A tyrosine on a helix of the BON domain-containing protein from a Gemmataceae bacterium lies where the heavy and light chains of a designed antibody Fv meet. It offers its aromatic ring to nonpolar side chains and its backbone to a hydrogen bond. All structures and changes in binding described here are computed estimates, and none has been tested by experiment.

Target sequence: MTLDTHECRIDPGCQEILDELEARVRNSLGGRLQDFRILRQDGCLILQGRATSYYVKQLAQHHVQACSELPVLANDIEVV

Starting Fv: VH: EVQLVESGGGLVKPGGSLKLSCAASGFTFSSYYMSWVRQTPEKRLEWVAMIYQEGFVQYYPDSVKGRFTISRDNAKNTLYLQMSSLRSEDTAMYYCARNDENFNFDYWGQGTLVTVSA VL: DIQMTQSPASQSASLGESVTITCLASQTIDTSLAWYQQKPGKSPQLLIYAASNLADGVPSRFSGSGSGTKFSFKISSLQAEDFVSYYCQQLYSIPTTFGGGTKLEIK

Predicted starting complex, target first:
Amino acid sequence: MTLDTHECRIDPGCQEILDELEARVRNSLGGRLQDFRILRQDGCLILQGRATSYYVKQLAQHHVQACSELPVLANDIEVV
Amino acid sequence: EVQLVESGGGLVKPGGSLKLSCAASGFTFSSYYMSWVRQTPEKRLEWVAMIYQEGFVQYYPDSVKGRFTISRDNAKNTLYLQMSSLRSEDTAMYYCARNDENFNFDYWGQGTLVTVSA
Amino acid sequence: DIQMTQSPASQSASLGESVTITCLASQTIDTSLAWYQQKPGKSPQLLIYAASNLADGVPSRFSGSGSGTKFSFKISSLQAEDFVSYYCQQLYSIPTTFGGGTKLEIK
């Protein structure tokens, strides 16, 4: 099985946008998603947090992907 | 009292387009994810689309992705479904549904019928 | 996609009896399962969420159980209004998917 991999590029201006996106995702999912964070690594994004279901974990990733031009390298949100 | 009222269904030929509307009342519309769910003539239920509270993010299954667009106008308390490239398998009753805090469909409209036939 | 296999497709029973409807998921969905009731000519209504929690206003004769891949929905002491259709839904993974439904008919 081959993953679709792209080399990530850092966009220096995206950190402020990412902080706002982080807050919007957090607010949209409420208590279903806790400790949510978006980390930037080598021009890619890593998602962290705790979700009440895999469904919520997937919703969070999709929201980030729909609103960011940086690719998601890993979704490390833990389903609890 | 929560009410959801769909409209805009009808008969359309394959390849055609149709736009559905759902008028919402009795709750703070902008605070909820909203969905479209359809029921086929065989009585199968299929989720079709979901939209984020502010309308900028949408979710679709592969069966309709690229052909259907969900949207909302929070000022008018209205949910929409723009359907294009319609196929016979899109024939169904289309329900507007509200997602609760756990993304269950806690309130449904009465539906609007879409028939796709040559 | 997660497939939900609901059985039986139809069931006959008498007033006052109990019935059990089963849903089988193609992979684990933990407890992320809901049950809906649909009366003829009406839209579905949520009865049970998270496998076993009754939605507000739902009579206690309805119950759900299960986790992982196998789930049961039970109606105790059937009343006339219960002879309608029922659907399960997994809400574990996108896309959310429904079972094929069970039509409950009075004997």
């Amino acid at each position: 099985m081959t993953l679709d991999t792209h080399e990530c590029r850092i966009d220096p201006g995206c950190q402020e946008i990412l902080d706002e996106l982080e807050a919007r995702v957090r607010n949209s999912l409420g208590g279903r998603l806790q400790d949510f964070r978006i980390l930037r690594q080598d021009g890619c994004l890593i998602l962290q947090g705790r979700a009440t279901s895999y469904y919520v974990k997937q919703l969070a990733q999709h929201h980030v992907q729909a609103c960011s031009e940086l690719p998601v390298l890993a979704n490390d949100i833990e389903v609890v | 009292e929560v009410q959801l009222v769909e409209s805009g269904g009808g008969l359309v030929k394959p390849g055609g387009s149709l736009k559905l509307s759902c008028a919402a009342s009795g709750f703070t519309f902008s605070s909820y994810y909203m969905s479209w769910v359809r029921q086929t003539p065989e009585k199968r239920l299929e989720w079709v689309a979901m939209i984020y509270q502010e309308g900028f993010v949408q979710y679709y299954p592969d069966s309709v992705k690229g052909r259907f667009t969900i949207s909302r106008d929070n000022a008018k308390n209205t949910l929409y479904l723009q359907m294009s490239s319609l196929r016979s398998e899109d024939t169904a009753m289309y329900y507007c549904a509200r997602n609760d805090e756990n993304f269950n469909f806690d309130y449904w409209g009465q539906g609007t019928l879409v028939t796709v036939s040559a | 996609d997660i497939q939900m296999t609901q059985s039986p497709a139809s069931q006959s029973a008498s007033l006052g009896e109990s019935v059990t409807i089963t849903c089988l998921a193609s992979q684990t969905i933990d407890t992320s399962l809901a049950w809906y009731q649909q009366k003829p000519g009406k839209s579905p209504q949520l009865l049970i969420y998270a496998a076993s929690n009754l939605a507000d206003g739902v009579p206690s004769r309805f119950s759900g159980s299960g986790s992982g891949t196998k789930f049961s929905f039970k109606i105790s002491s059937l009343q006339a209004e219960d002879f309608v259709s029922y659907y399960c839904q997994q809400l574990y993974s996108i896309p959310t998917t429904f079972g094929g439904g069970t039509k409950l008919e009075i004997k």

Binder residues are marked HC for the heavy chain or LC for the light chain, and residues without either mark belong to the target. Numbering runs sequentially along each chain and follows no antibody scheme. Each trial starts from the best design so far, called the parent.

The tyrosine is target Y55. In the starting model, HC F103 of CDR-H3 rests against it and against L29 and L59, while LC L91 and LC I94 approach it from CDR-L3. The backbone of LC Y92 forms a hydrogen bond with the backbone of Y55, and the same loop bonds to target Q58. CDR-H2 extends over target L59, H62, H63 and A66. Elsewhere, HC Y33 and HC Q53 hydrogen bond to target S28, and HC E101 and HC N102 engage target R32, the glutamate through a salt bridge as well as its backbone.

Trial 1 introduces HC Q53R/F103W, and the result is a far poorer predicted binder. In the parent, HC Q53 of CDR-H2 bonds to the backbone of S28, and HC F103 lies among L29, Y55 and L59. The variant cannot be placed reliably on the target, so its contacts are unknown. Tryptophan may be too large for a space that suits phenylalanine, and arginine adds positive charge near target R32, but the effects cannot be separated.

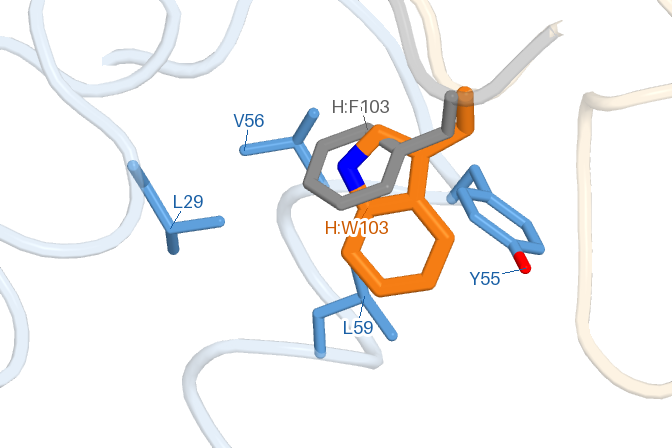
HC F103W laid onto the parent's pose, with the old side chain in gray, the new one in orange, and target L29, Y55, V56 and L59 in blue. Each close-up shows one of several predicted models, with close polar atoms joined by dashes; the text follows the consensus of the predictions, so the two can differ.

Trial 2, LC S93R, gives a poorer predicted binder. The serine in CDR-L3 forms a hydrogen bond with target Q58, whereas the arginine loses that bond and lies against Y54. A short hydroxyl group can meet a glutamine amide with little loss of freedom, and laying a long, flexible side chain on a ring appears to be an inadequate exchange.

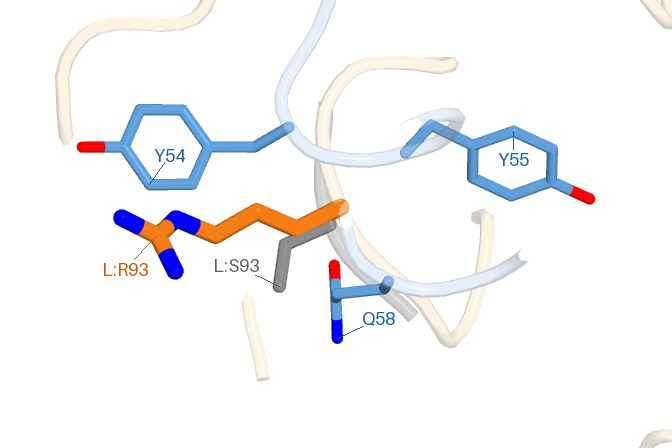
LC S93R with target Y54, Y55 and Q58.

In trial 3, HC Q53E/LC Y92F makes a poorer predicted binder. LC F92 keeps both the contact with Y54 and the backbone bond to Y55. HC E53, however, gives up the bond to the S28 backbone and only grazes R32, forming no salt bridge. Nearby, HC Y33 moves its bond to the backbone of S28, HC Y52 leaves H63 for N27, and HC V57 loses A66. Glutamate cannot donate a hydrogen bond as glutamine does, which makes the heavy-chain mutation the likelier cause, although it is not tested alone.

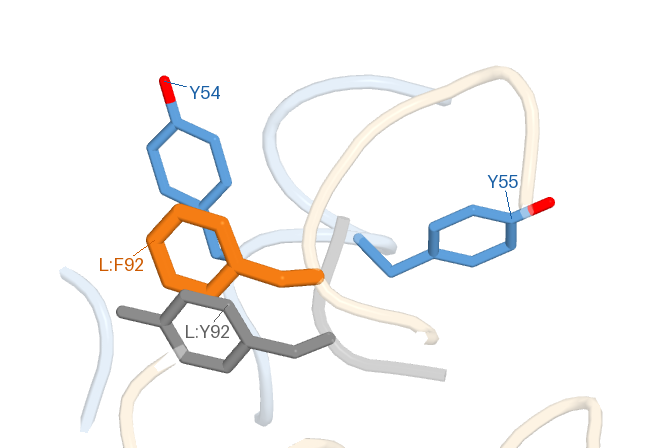
LC Y92F beside target Y54 and Y55.

Trial 4 pairs HC V57Y/F103L and yields a much poorer predicted binder. The parent's HC V57, in CDR-H2, fits against H63 and A66, while HC F103 covers the nonpolar patch around Y55. No dependable arrangement emerges for the mutant complex. Tyrosine could crowd the helix where valine fits, and leucine could cover the patch less well than a flat ring. Either or both may be responsible.

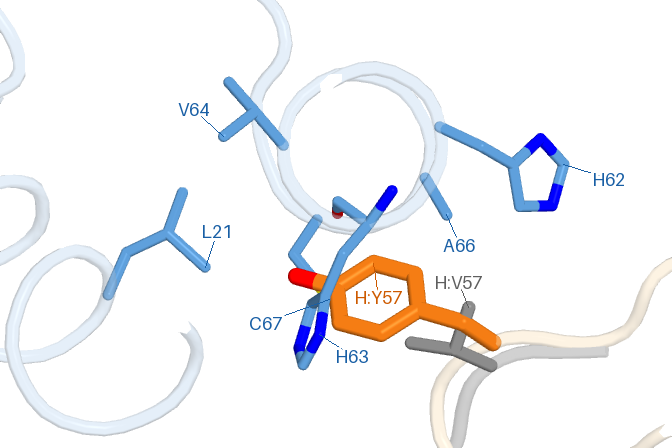
HC V57Y laid onto the parent's pose, with target L21, H62, H63, V64, A66 and C67.

With LC S32T, trial 5 produces a predicted binder about equal to the parent, which is retained. This CDR-L1 residue only brushes target S53, whether it is serine or threonine. At the rim of the interface, an added methyl group seems to have little to gain or disturb.

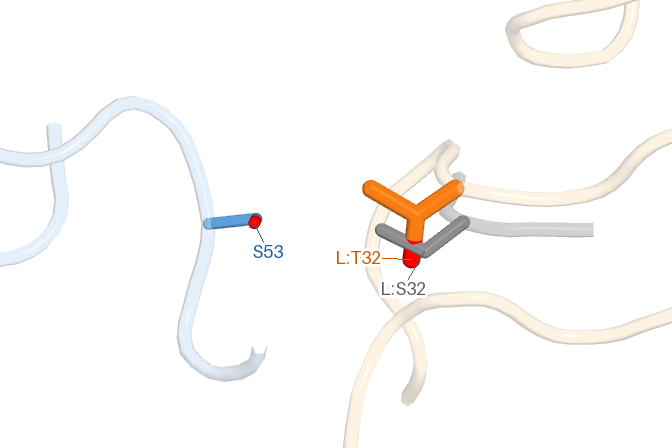
LC S32T near target S53.

Trial 6 combines LC Y92R/S93Y, and this variant is a poorer predicted binder. Both new side chains touch Y54, but the hydrogen bonds of CDR-L3 change. The backbone at LC position 92 now bonds to Q58 in place of Y55, and Q58 loses its bonds to the former serine and to the backbone of LC I94. As in trial 2, contact with Y54 does not seem to repay the loss of the loop's original polar pairing.

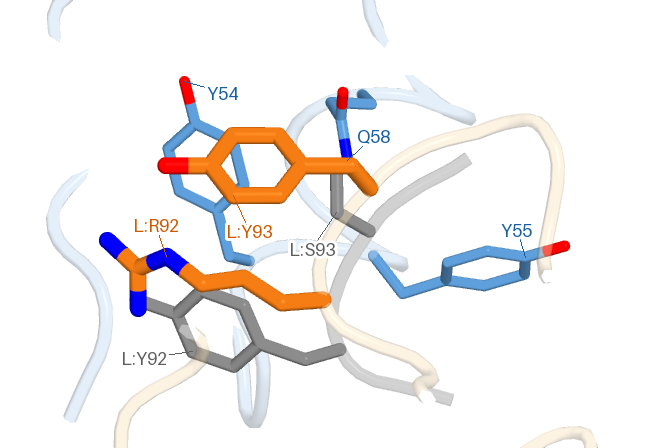
LC Y92R/S93Y with target Y54, Y55 and Q58.

Trial 7 introduces HC F56W/LC Y92H, giving a better predicted binder that becomes the parent. HC F56, in CDR-H2, has no consistent contact with the target, but the larger tryptophan reaches R24, S28 and H63. An indole offers a broad, electron-rich face that suits an arginine side chain. LC H92 preserves the tyrosine's contact with Y54 and its backbone bond to Y55.

Around these mutations, HC F103 gains contact with R32 and HC Y33 shifts its bond to the S28 backbone, while HC Y52 loses H63 and HC Q53 loses its bond to S28. The added reach of tryptophan is a plausible source of the gain, but the histidine may contribute too, and both are carried forward.

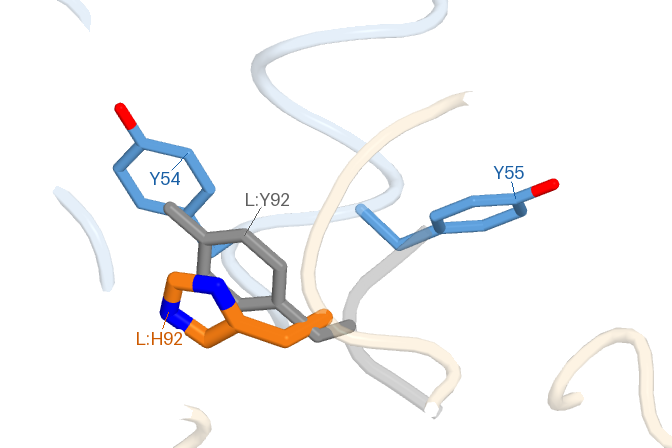
LC Y92H beside target Y54 and Y55.

In trial 8, HC Y52L alone makes a better predicted binder and is adopted into the parent. The tyrosine, in CDR-H2, had been resting on S28 and bonding to the backbone of N27, whereas leucine only skims S28 and H63. The Fv shifts on the target, and HC W56 loses contact with H63. Hydrogen bonds seen in the starting design return: HC Q53 to the backbone of S28, the backbone of HC Q58 to H62, and HC Y59 to the backbone of L59. The smaller residue probably lets the loop settle so that its neighbors bond more favorably. A side chain can thus make contacts of its own and still hinder the fit around it.

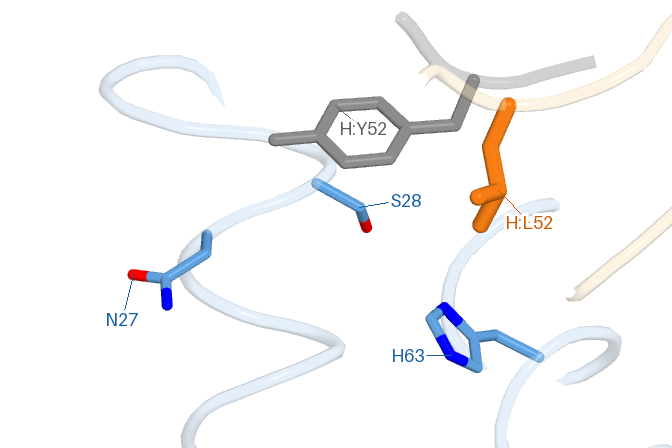
HC Y52L with target N27, S28 and H63.

Trial 9, HC Y59H, gives a far poorer predicted binder. The parent's CDR-H2 tyrosine lies against target L59 and H62 and bonds to the L59 backbone. Histidine keeps those neighbors but touches and bonds to H63, leaving the backbone bond unmade. HC Y33 and HC L52 also engage H63, while HC Q58 loses its bond to H62 and LC T96 loses contact with Y55. The length of tyrosine may be what holds the Fv in register along this helix, and the new contacts around H63 do not compensate.

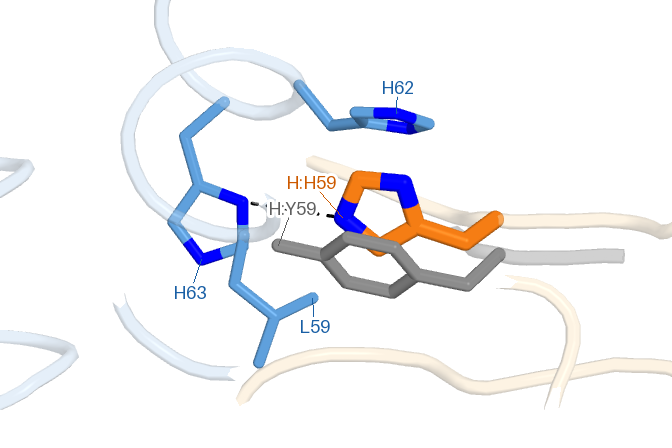
HC Y59H with target L59, H62 and H63.

Trial 10 joins HC Y59G/LC I94L, and the design is a much poorer predicted binder. LC L94 reproduces the isoleucine's contacts with Y55, Q58 and L59, including the backbone bond to Q58. HC G59, lacking a side chain, loses target L59 and scarcely reaches H62. HC Y33 also parts from S28 and LC T96 from Y55, although HC Q53 gains a bond to S28. Read alongside trial 9, this suggests that removing the tyrosine is the main cost, without showing that the leucine is harmless.

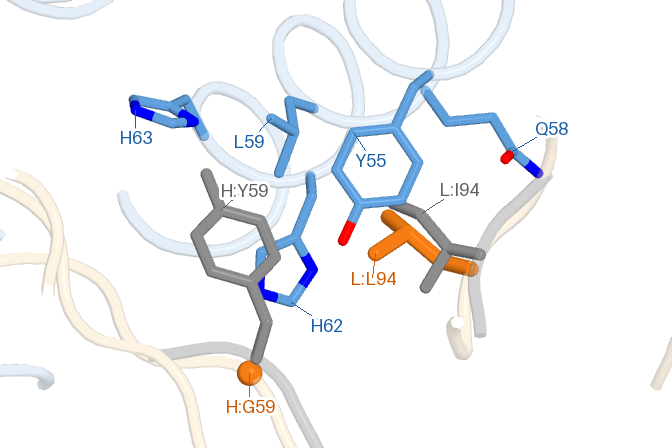
HC Y59G/LC I94L with target Y55, Q58, L59, H62 and H63.

From HC W56T/LC L91W, trial 11 obtains a far poorer predicted binder. In the parent, HC W56 leans on R24 and LC L91 on Y55, but the variant's position is too uncertain for contacts to be assigned. Threonine is probably too short to reach the arginine, and tryptophan may overfill the space beside Y55. The pairing leaves the share of each unknown.

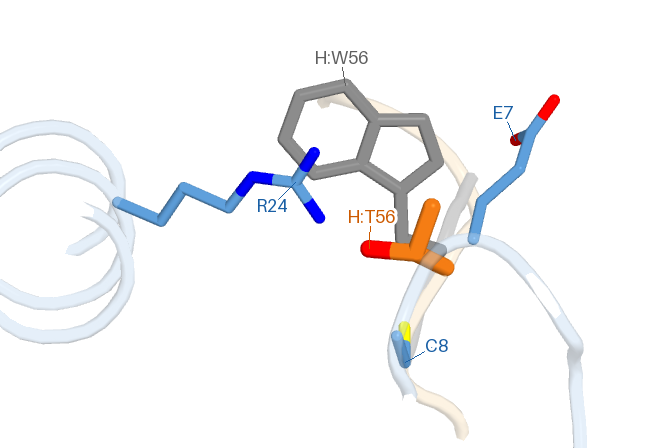
HC W56T laid onto the parent's pose, with target E7, C8 and R24.

Trial 12 makes the single mutation HC D100Y, which proves a much poorer predicted binder. The aspartate has only a glancing contact with R32, and the tyrosine variant has no trustworthy docked model, so the contacts do not explain the loss. One possibility is that the small acidic residue helps shape CDR-H3 and thereby positions HC E101 and HC F103.

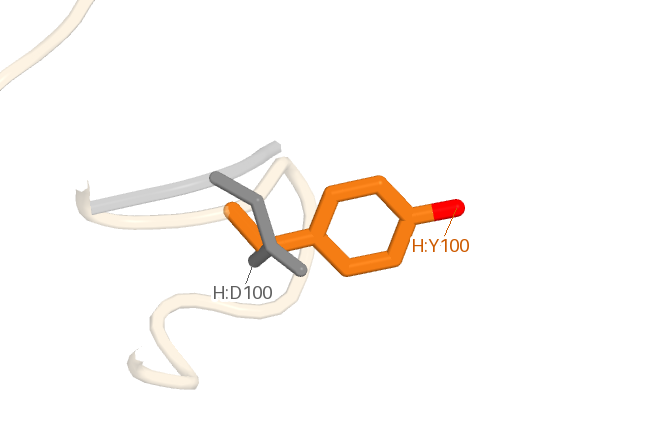
HC D100Y, with no target residue near enough to be drawn.

In trial 13, HC Y33I/F103W is a far poorer predicted binder. The parent's HC Y33, in CDR-H1, rests on S28 and bonds to its backbone, while HC F103 sits against R32, Y55 and L59. Modeling finds no convincing placement for the variant. Isoleucine has no hydroxyl with which to replace the tyrosine's bond. Tryptophan at HC position 103 accompanies a large loss here as in trial 1, which is consistent with a tight space, though it has a partner mutation each time.

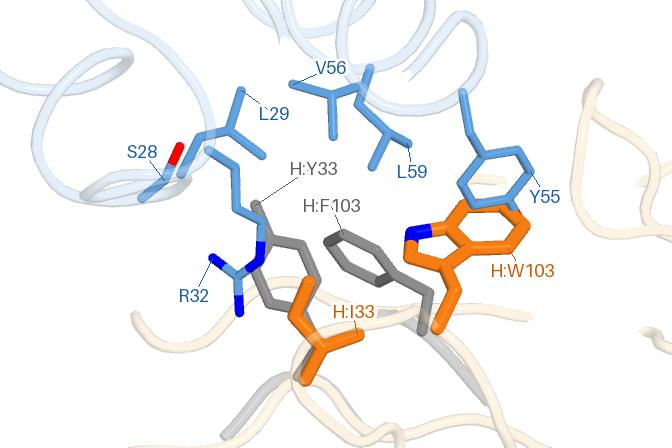
HC Y33I/F103W laid onto the parent's pose, with target S28, L29, R32, Y55, V56 and L59.

Trial 14 combines HC D100L/LC L91I and produces a much poorer predicted binder. The original residues lie at the edge of R32 and against Y55, respectively, and the mutant complex is too ill-defined to show what replaces those contacts. Isoleucine branches closer to the backbone than leucine and may fit Y55 differently. Trial 12, however, suggests that losing the aspartate could be enough by itself.

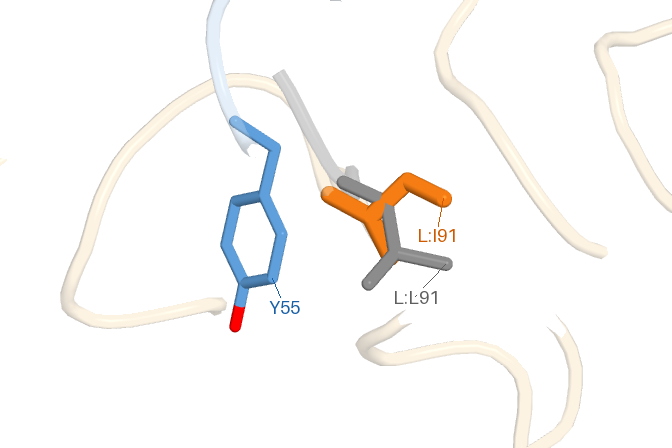
LC L91I laid onto the parent's pose, with target Y55.

Trial 15, HC Y33F/F103A, yields a far poorer predicted binder. Phenylalanine at HC position 33 keeps the ring but lacks the hydroxyl for bonding to the S28 backbone. Alanine at HC position 103 removes the ring that meets R32, Y55 and L59. The variant finds no well-defined seat on the target, plausibly because a polar anchor and a nonpolar one are removed together, although neither is isolated.

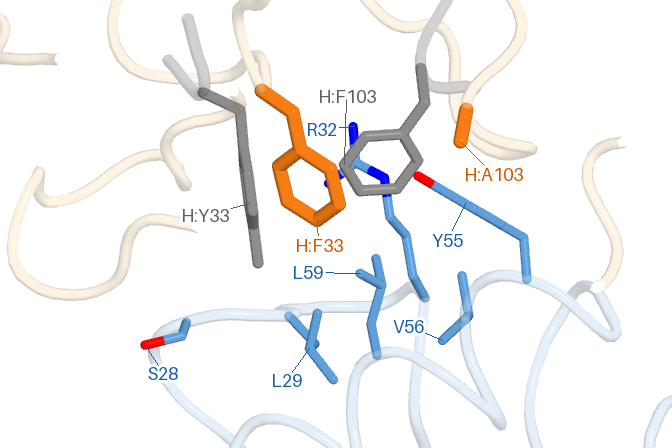
HC Y33F/F103A with target S28, L29, R32, Y55, V56 and L59.

The best design overall is that of trial 8, which carries HC Y52L/F56W and LC Y92H. It is a far better predicted binder than the starting Fv, and its interface is modeled with confidence.

Final Fv: VH: EVQLVESGGGLVKPGGSLKLSCAASGFTFSSYYMSWVRQTPEKRLEWVAMILQEGWVQYYPDSVKGRFTISRDNAKNTLYLQMSSLRSEDTAMYYCARNDENFNFDYWGQGTLVTVSA VL: DIQMTQSPASQSASLGESVTITCLASQTIDTSLAWYQQKPGKSPQLLIYAASNLADGVPSRFSGSGSGTKFSFKISSLQAEDFVSYYCQQLHSIPTTFGGGTKLEIK

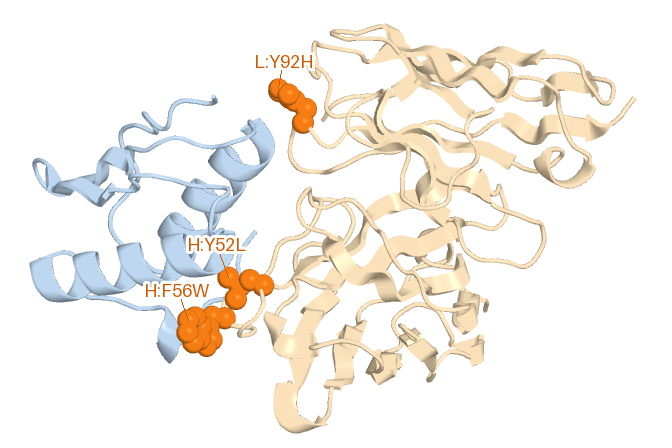
The whole final complex, with the target in pale blue, the binder in pale orange, and the side chains that differ from the start as orange spheres.

The predictions favor a binder that surrounds target Y55 and L59 with closely fitting, largely nonpolar side chains: phenylalanine at HC position 103, supported by HC M50, LC L91, LC I94 and LC T96. Around this core they favor hydrogen bonds to the target's backbone, from HC Y33 and HC Q53 to S28, from the main chain of LC H92 to Y55, and from HC Y59 to L59. The case for HC Y59 is the clearest, since even histidine is a poor substitute. They also favor leucine over tyrosine at HC position 52 and, as a pair, a tryptophan at HC position 56 that reaches R24 and a histidine at LC position 92 beside Y54.

The changes to avoid on this evidence are shortening HC Y59, replacing HC D100 with a larger uncharged residue, and putting a bulky side chain at LC position 93. Every variant that resizes HC F103 or replaces HC Y33, HC Q53 or LC L91 is also a poorer predicted binder, though always in company with another mutation. The predicted gains come with the core residues left in place and the side chains around them adjusted for reach and fit.